The target is inorganic pyrophosphatase from Taibaiella.

Target sequence: MQFNPWHTVSYGDPSGDIVNGIIEIPKGSRAKYELNKETGLLMLDRVLYSSVYYPANYGFIPQTYCDDGDPLDILILSQIDIQPLCMVPAKIIGVMRMLDQGEADDKLIAVCANDMSVAHINDISEMPAHFLAETRQFFEEYKVLEKKVVKIEEFQGAKLAKKIFQHAINDYNEKIRPTL

Starting binder sequence: QKLFTQEEIEEFAEFDDDEYSDEKYERALAFSKKAKANVDKLTDAEKKAYLNALSYARFARKYRRKQ

Predicted starting complex, target first:
Amino acid sequence: MQFNPWHTVSYGDPSGDIVNGIIEIPKGSRAKYELNKETGLLMLDRVLYSSVYYPANYGFIPQTYCDDGDPLDILILSQIDIQPLCMVPAKIIGVMRMLDQGEADDKLIAVCANDMSVAHINDISEMPAHFLAETRQFFEEYKVLEKKVVKIEEFQGAKLAKKIFQHAINDYNEKIRPTL
Amino acid sequence: QKLFTQEEIEEFAEFDDDEYSDEKYERALAFSKKAKANVDKLTDAEKKAYLNALSYARFARKYRRKQ
Repeated sequence: MQFNPWHTVSYGDPSGDIVNGIIEIPKGSRAKYELNKETGLLMLDRVLYSSVYYPANYGFIPQTYCDDGDPLDILILSQIDIQPLCMVPAKIIGVMRMLDQGEADDKLIAVCANDMSVAHINDISEMPAHFLAETRQFFEEYKVLEKKVVKIEEFQGAKLAKKIFQHAINDYNEKIRPTL
Repeated sequence: QKLFTQEEIEEFAEFDDDEYSDEKYERALAFSKKAKANVDKLTDAEKKAYLNALSYARFARKYRRKQ
């Protein structure tokens, strides 16, 4: 198989302690880049309609699969914006559970393991409440001018987040890996 | 008038994968299907239960296929 960021790159530690995230959208960006599954390139899906900016680096965990047909999404906290397609070792600290147009959509929250400003954080309960409030507001607002509804239902800690990660690995191995 | 009984909501109030059960799997599927069809009418507790039922069904799916 030729290089593909979803299929030919490892997710890292199967326990979920340190995983590899592939960045699609840098912190602070209004450019919604998405992995094109057929080509392995990032595709500019759109410029966000609203004057809002991604609150953290955003991407996916390779070799994972969710019920929406996509790899598991991850937000990776760092003091810097990280280049698209960069592989980042990330410590899972939590999960943001949301309904996007009524469909369940989990996004893991992690810290960049190689960034000393955040590497000490082990659970989302250690995060400033204002960060969680800003993240909630971004995801609930960023599609408003598209007339789409997103509701963040809860933030949960690392324990549930790692179980969601493990489910996504299992689904990839059962539904995707055999087709490759 | 209510979409779900309190017992149904409480079964999925928290995510719990300590036990696999064919019966709980079927209840999770049924809960999730009804919740999805009525998503605009769900209370906060019902939305949380919906997410947990989906997660349980995903967990349980693994054990069902191996049997």

All structures and binding effects described here are computed estimates, which only experiment could confirm.

The first variant changes the binder's phenylalanine 15 to methionine and arginine 58 to valine. Phe15 lies in a loop against the target's Leu160, Lys163 and His167, while Arg58, in the third helix, touches target His167, hydrogen-bonds to the Tyr65 backbone and forms a salt bridge with Asp171. Evaluated for its effect on binding, the pair receives an unfavorable prediction. Methionine reaches only Leu160 and valine only His167, so the loss of both aromatic packing and a charge pair may be responsible.

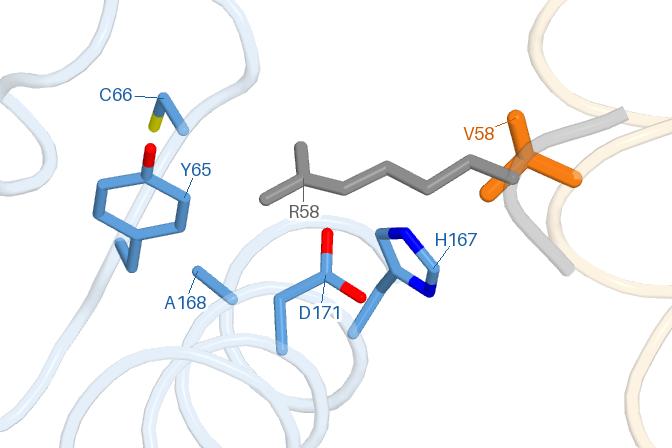
Arginine 58 to valine near target Tyr65, His167 and Asp171, with the old side chain gray, the new one orange and target residues blue. The close-ups each come from a single predicted structure, whose polar contacts are dashed; a bond that most other predictions lack is treated as absent in the text.

The next variant changes aspartate 17 to glutamate and arginine 58 to phenylalanine. The loop residue Asp17 pairs with target Lys163, and Arg58 with target Asp171. These replacements are likely a major setback for predicted binding. The complex cannot be modelled reliably, so the new contacts are unknown. Glutamate preserves its charge but phenylalanine does not, which makes position 58 the more natural suspect.

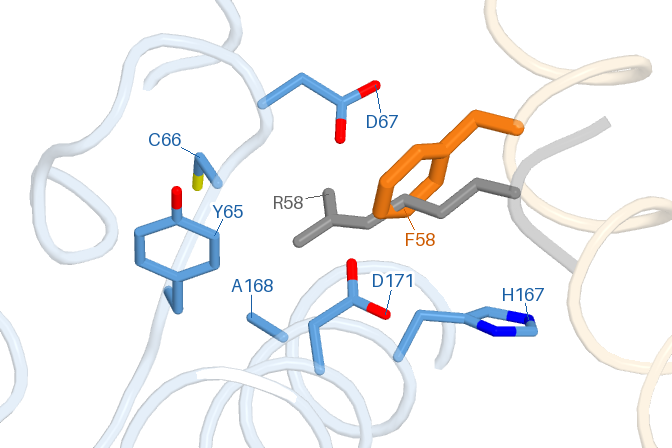
Arginine 58 to phenylalanine beside target Asp67, His167 and Asp171.

Valine 39 to arginine is combined with lysine 48 to leucine. Val39, in the second helix, rests against target Gly102, and Lys48, in the third, forms a salt bridge with target Glu154. Carrying both, the design is predicted to be a much weaker binder than the best design so far. No dependable placement emerges. Leucine cannot pair with glutamate, and arginine may suit the uncharged spot at Gly102 poorly.

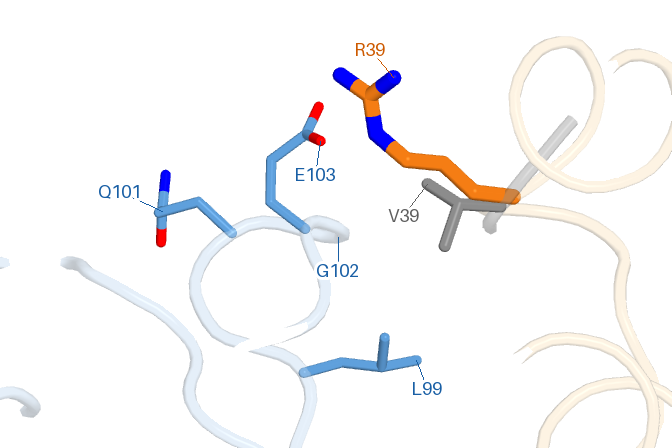
Valine 39 to arginine near target Leu99, Gly102 and Glu103.

Another variant changes aspartate 17 to lysine and leucine 54 to threonine. Asp17 is the partner of target Lys163, whereas Leu54, in the third helix, only grazes target Ala104. With these replacements, the binder's predicted hold on the target loosens greatly. Its position is uncertain, but turning an attraction into a meeting of two lysines is a plausible cause, and threonine may also destabilize the helix.

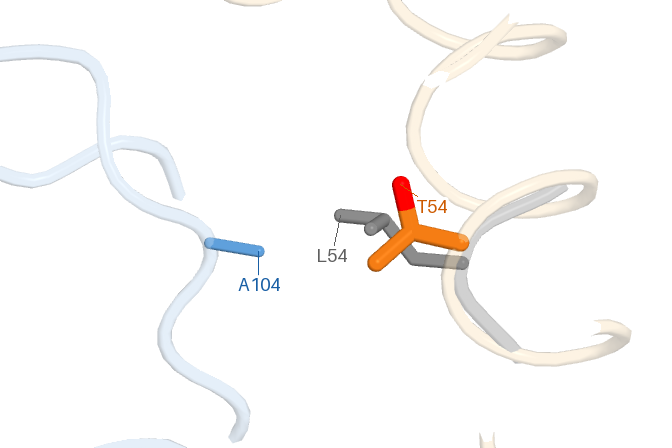
Leucine 54 to threonine near target Ala104, with the variant laid onto the earlier design's pose.

Leucine 51 to phenylalanine comes with leucine 54 to glutamine. Leu51, in the third helix, nestles among target Arg97, Ala104 and Glu153, with Leu54 at the margin by Ala104. The computed verdict on binding is unfavorable. There is no trustworthy arrangement to inspect, although a rigid ring may fit badly in the space that leucine occupies.

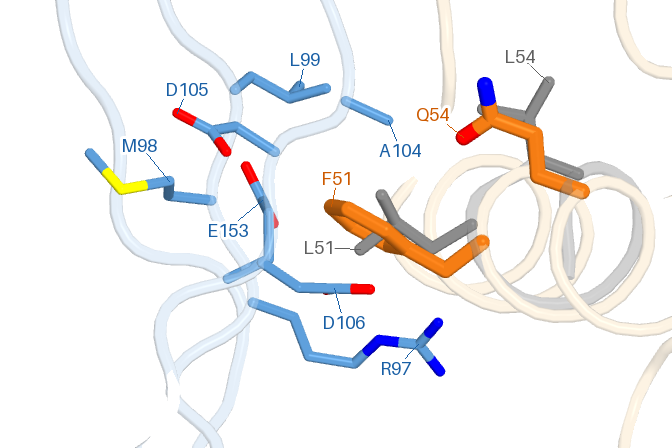
Leucine 51 to phenylalanine and leucine 54 to glutamine near target Arg97, Leu99, Ala104 and Glu153.

The following variant changes arginine 58 to tyrosine and phenylalanine 59 to tyrosine. Both original residues touch target His167, and Arg58 also pairs with target Asp171. The change is likely a setback for modelled binding. The docking is again unresolved. Position 58 has once more lost its positive charge, and the added hydroxyl at 59 may carry a cost of its own.

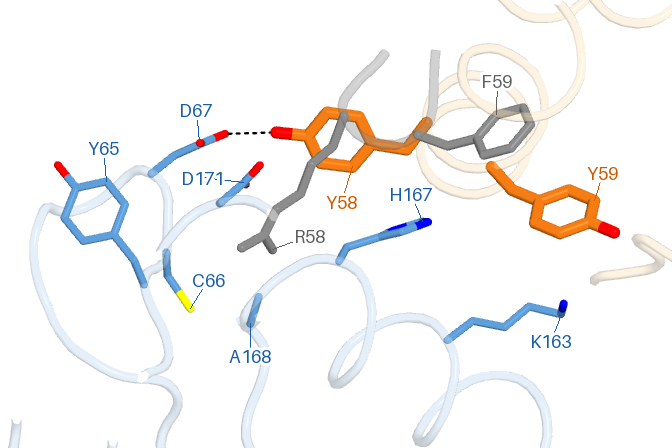
Arginine 58 to tyrosine and phenylalanine 59 to tyrosine near target Asp67, Lys163, His167 and Asp171.

Valine 39 to tyrosine is tested with arginine 61 to histidine. Val39 touches only target Gly102, while Arg61, in the third helix, forms salt bridges with target Asp67 and Asp171. Carrying this pair, the design is expected to bind more weakly than the best design so far. Tyrosine spreads across target Leu99, Gln101 and Gly102, but histidine makes no lasting contact. The lost salt bridges may outweigh the added packing.

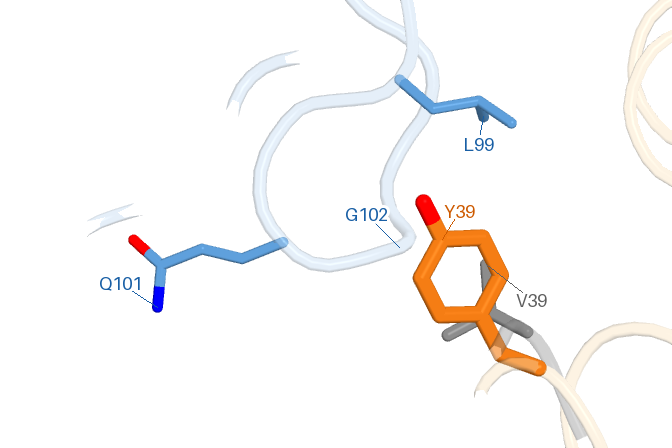
Valine 39 to tyrosine beside target Leu99, Gln101 and Gly102.

The next replacements are arginine 58 to lysine and lysine 62 to tyrosine. Arg58 engages target Tyr65, His167 and Asp171, whereas Lys62, one helical turn along, merely brushes target Asn170. With the pair, the predicted hold tightens, and both are carried forward in the new best design so far. Lys58 stays against His167 and pairs with target Asp67, which binder Arg61 releases. Tyr62 lies against His167 and Asn170 and hydrogen-bonds to target Asp171 and Glu174. Keeping the charge while filling a little-used position plausibly explains the gain, although neither replacement is tested alone.

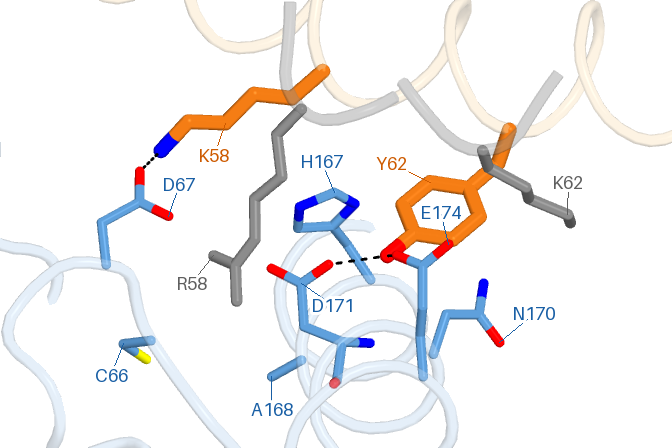
Arginine 58 to lysine and lysine 62 to tyrosine near target Asp67, His167, Asn170, Asp171 and Glu174.

On this new background, a variant changes leucine 54 to phenylalanine and lysine 58 to glutamate. Leu54 has only slight contact with target Ala104, and Lys58 meets target Asp67 and His167. The predicted effect on binding is strongly unfavorable. No credible complex results. Glutamate would face the target's Asp67 and Asp171, so repulsion is a likely contributor, possibly compounded by the bulk at 54.

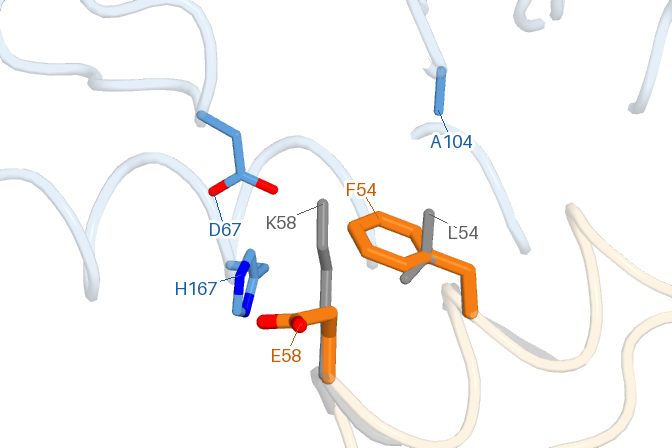
Lysine 58 to glutamate and leucine 54 to phenylalanine near target Asp67, Ala104 and His167, with the variant laid onto the earlier design's pose.

Valine 39 to tyrosine now accompanies phenylalanine 59 to leucine. Val39 sits by target Gly102, and Phe59 by this stage covers Leu160, Lys163, Ile164 and His167 on a target helix. The combination is likely a large setback in predicted binding. Tyr39 again adds target Leu99 and Gln101, but Leu59 retains only His167. This suggests that hydrophobicity alone is insufficient at 59 and that the ring's breadth matters.

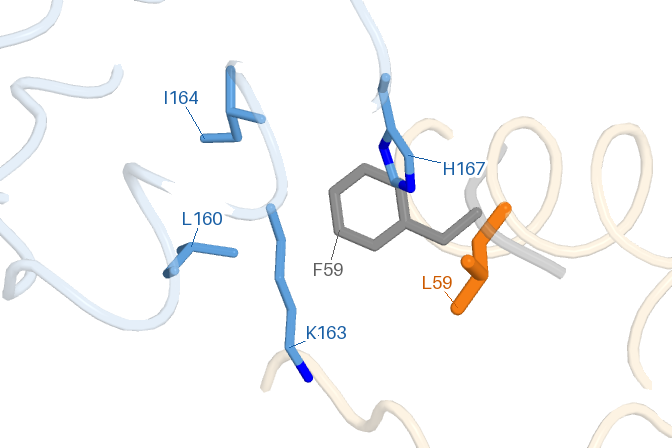
Phenylalanine 59 to leucine facing target Leu160, Lys163, Ile164 and His167.

Valine 39 to tyrosine is next paired with serine 55 to threonine. Val39 contacts target Gly102, and Ser55, in the third helix, hydrogen-bonds to target Arg97. Carrying these replacements, the design is predicted to bind far more strongly than the best design so far, and it takes over that role with both retained. Tyr39 covers target Leu99 as well as Gly102, Thr55 preserves the hydrogen bond, and binder Lys48 gains a backbone hydrogen bond to target Glu153. Tyrosine's wider coverage may pay off here because its companion sacrifices no contact, though threonine could itself supply much of the gain.

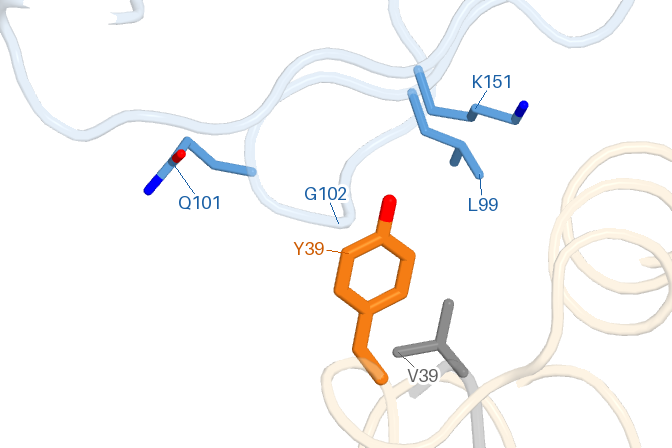
Valine 39 to tyrosine near target Leu99, Gln101, Gly102 and Lys151.

A further variant changes tyrosine 39 to arginine and tyrosine 62 to leucine. Tyr39 covers target Leu99 and Gly102, while Tyr62 touches target His167 and Asn170 and hydrogen-bonds to Asp171. With both rings removed, the computed hold loosens sharply. Arg39 finds no stable partner, and Leu62, whose side chain cannot hydrogen-bond, keeps only His167. Thinner contact at two separate patches probably accounts for the decline.

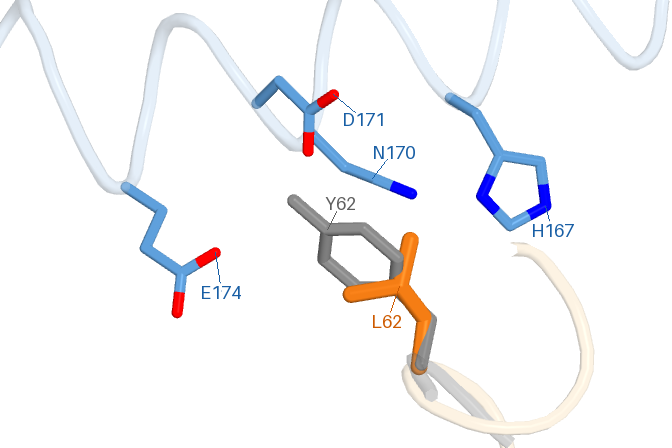
Tyrosine 62 to leucine near target His167, Asn170, Asp171 and Glu174.

Lysine 36 to arginine is combined with tyrosine 62 to aspartate. Lys36, in the second helix, pairs with target Glu103, and Tyr62 engages target His167, Asn170 and Asp171. The predicted effect on binding is about neutral, and neither replacement is kept. Arg36 maintains the salt bridge, while Asp62 touches and hydrogen-bonds to both His167 and Asn170. Position 62 thus seems able to do without a ring if it still engages those residues.

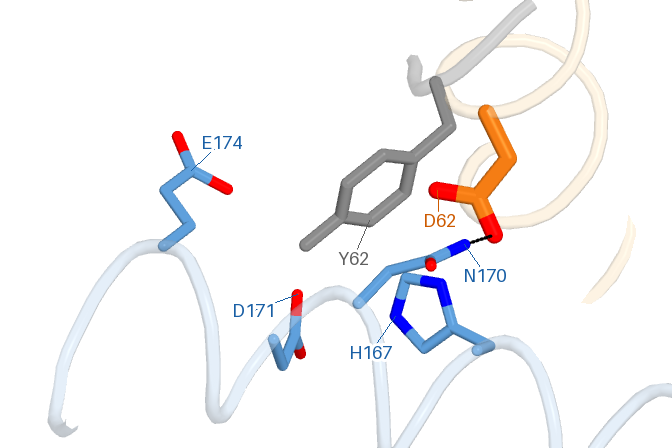
Tyrosine 62 to aspartate near target His167, Asn170, Asp171 and Glu174.

The next variant changes leucine 51 to valine and tyrosine 62 to lysine. Leu51 now contacts target Arg97, Met98, Leu99, Ala104 and Glu153, and Tyr62 spans target His167, Asn170 and Asp171. The pair is likely a severe setback for computed binding. Valine falls short of Met98 and Ala104, and lysine leaves Asn170 while forming salt bridges with target Asp171 and Glu174. Those charge pairs apparently cannot offset the lost packing.

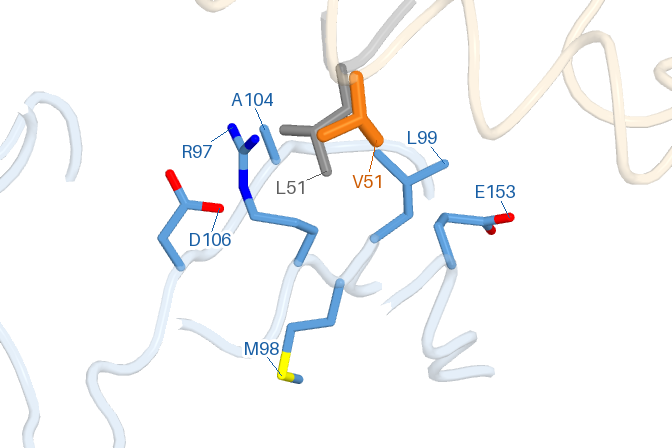
Leucine 51 to valine among target Arg97, Met98, Leu99, Ala104 and Glu153.

Lysine 47 to glutamate is tried with leucine 51 to alanine. Lys47, in the third helix, lightly touches target Leu99, Lys151 and Glu153, beside the patch that Leu51 fills. Carrying both, the design is expected to be a far weaker binder than the best design so far. Glu47 gains a salt bridge with Lys151 but sits near the like-charged Glu153. Ala51 loses target Met98 and Ala104, as valine did, again suggesting that a short side chain underfills this site.

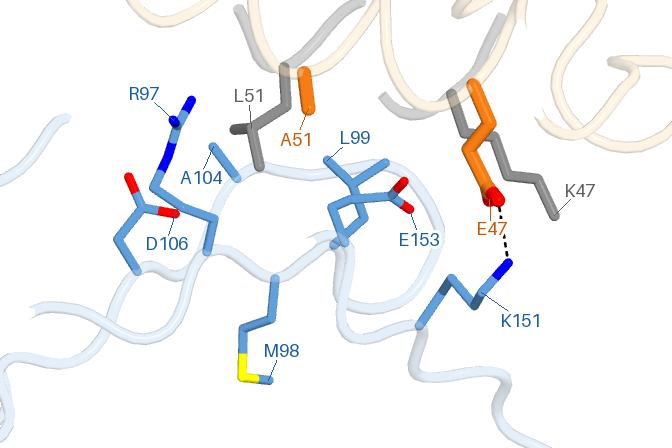
Leucine 51 to alanine and lysine 47 to glutamate near target Arg97, Leu99, Ala104, Lys151 and Glu153.

Another variant changes aspartate 17 to alanine and phenylalanine 59 to alanine. Asp17 pairs with target Lys163, and Phe59 covers that lysine along with target Leu160, Ile164 and His167. With these replacements, the modelled hold becomes much looser. Ala17 has no persistent contact, and Ala59 scarcely reaches His167. Both withdraw from the same target helix, so their shares of the loss cannot be separated.

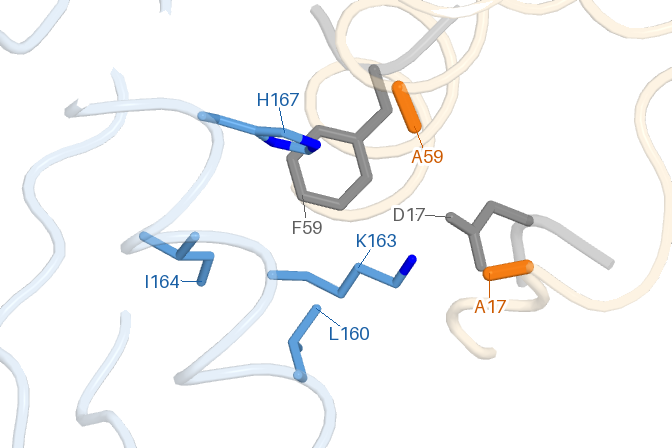
Phenylalanine 59 to alanine and aspartate 17 to alanine opposite target Leu160, Lys163, Ile164 and His167.

Tyrosine 39 to aspartate is paired with leucine 51 to glutamine. Both original residues touch target Leu99, with Tyr39 extending to target Gly102 and Leu51 to Arg97, Met98, Ala104 and Glu153. The computed call on binding is strongly unfavorable. Asp39 keeps only Gly102, and Gln51 hydrogen-bonds to the Met98 backbone but loses its packing against Met98 and Ala104. One polar bond seems a poor exchange for nonpolar coverage here.

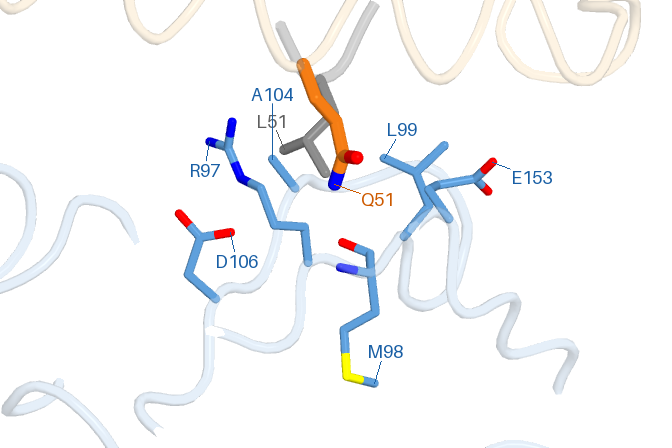
Leucine 51 to glutamine among target Arg97, Met98, Leu99, Ala104 and Glu153.

The best design overall carries valine 39 to tyrosine, serine 55 to threonine, arginine 58 to lysine and lysine 62 to tyrosine. It is predicted to bind far better than the starting design, with a confidently modelled interface.

Final binder sequence: QKLFTQEEIEEFAEFDDDEYSDEKYERALAFSKKAKANYDKLTDAEKKAYLNALTYAKFARYYRRKQ

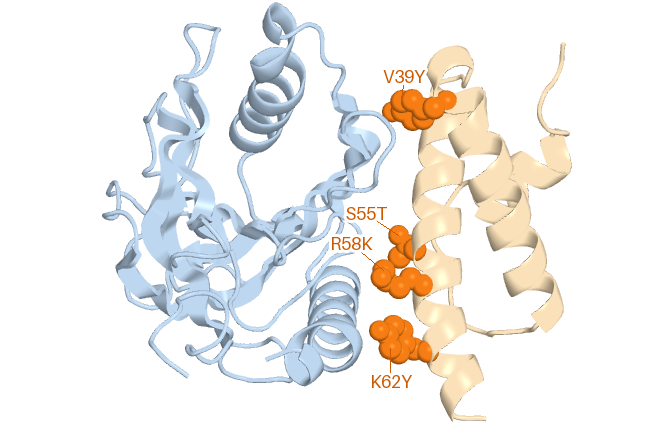
The whole final complex, with the target pale blue, the binder pale orange and the side chains that differ from the start as orange spheres.

The predictions favor a binder that covers two patches of this target, although the paired replacements make each positional preference an inference. At the target's strand and loop from Arg97 to Ala104, they favor leucine at binder position 51, tyrosine at 39 over Leu99 and Gly102, and threonine at 55 bonded to Arg97. At the target helix from Leu160 to Glu174, they favor phenylalanine at 59 and a hydrogen-bonding residue at 62 that reaches His167 and Asn170, with tyrosine preferred and aspartate apparently tolerated.

Complementary charges complete the modelled interface. Position 58 appears to need a positive side chain for target Asp67 and Asp171, while binder Asp17, Lys36, Lys48 and Arg65 pair with target Lys163, Glu103, Glu154 and Glu174, respectively. The predictions argue against a neutral or acidic residue at 58, a smaller one at 59, a charged one at 39, and a shorter, aromatic or polar one at 51. They also discourage giving up close packing to gain an extra salt bridge or hydrogen bond.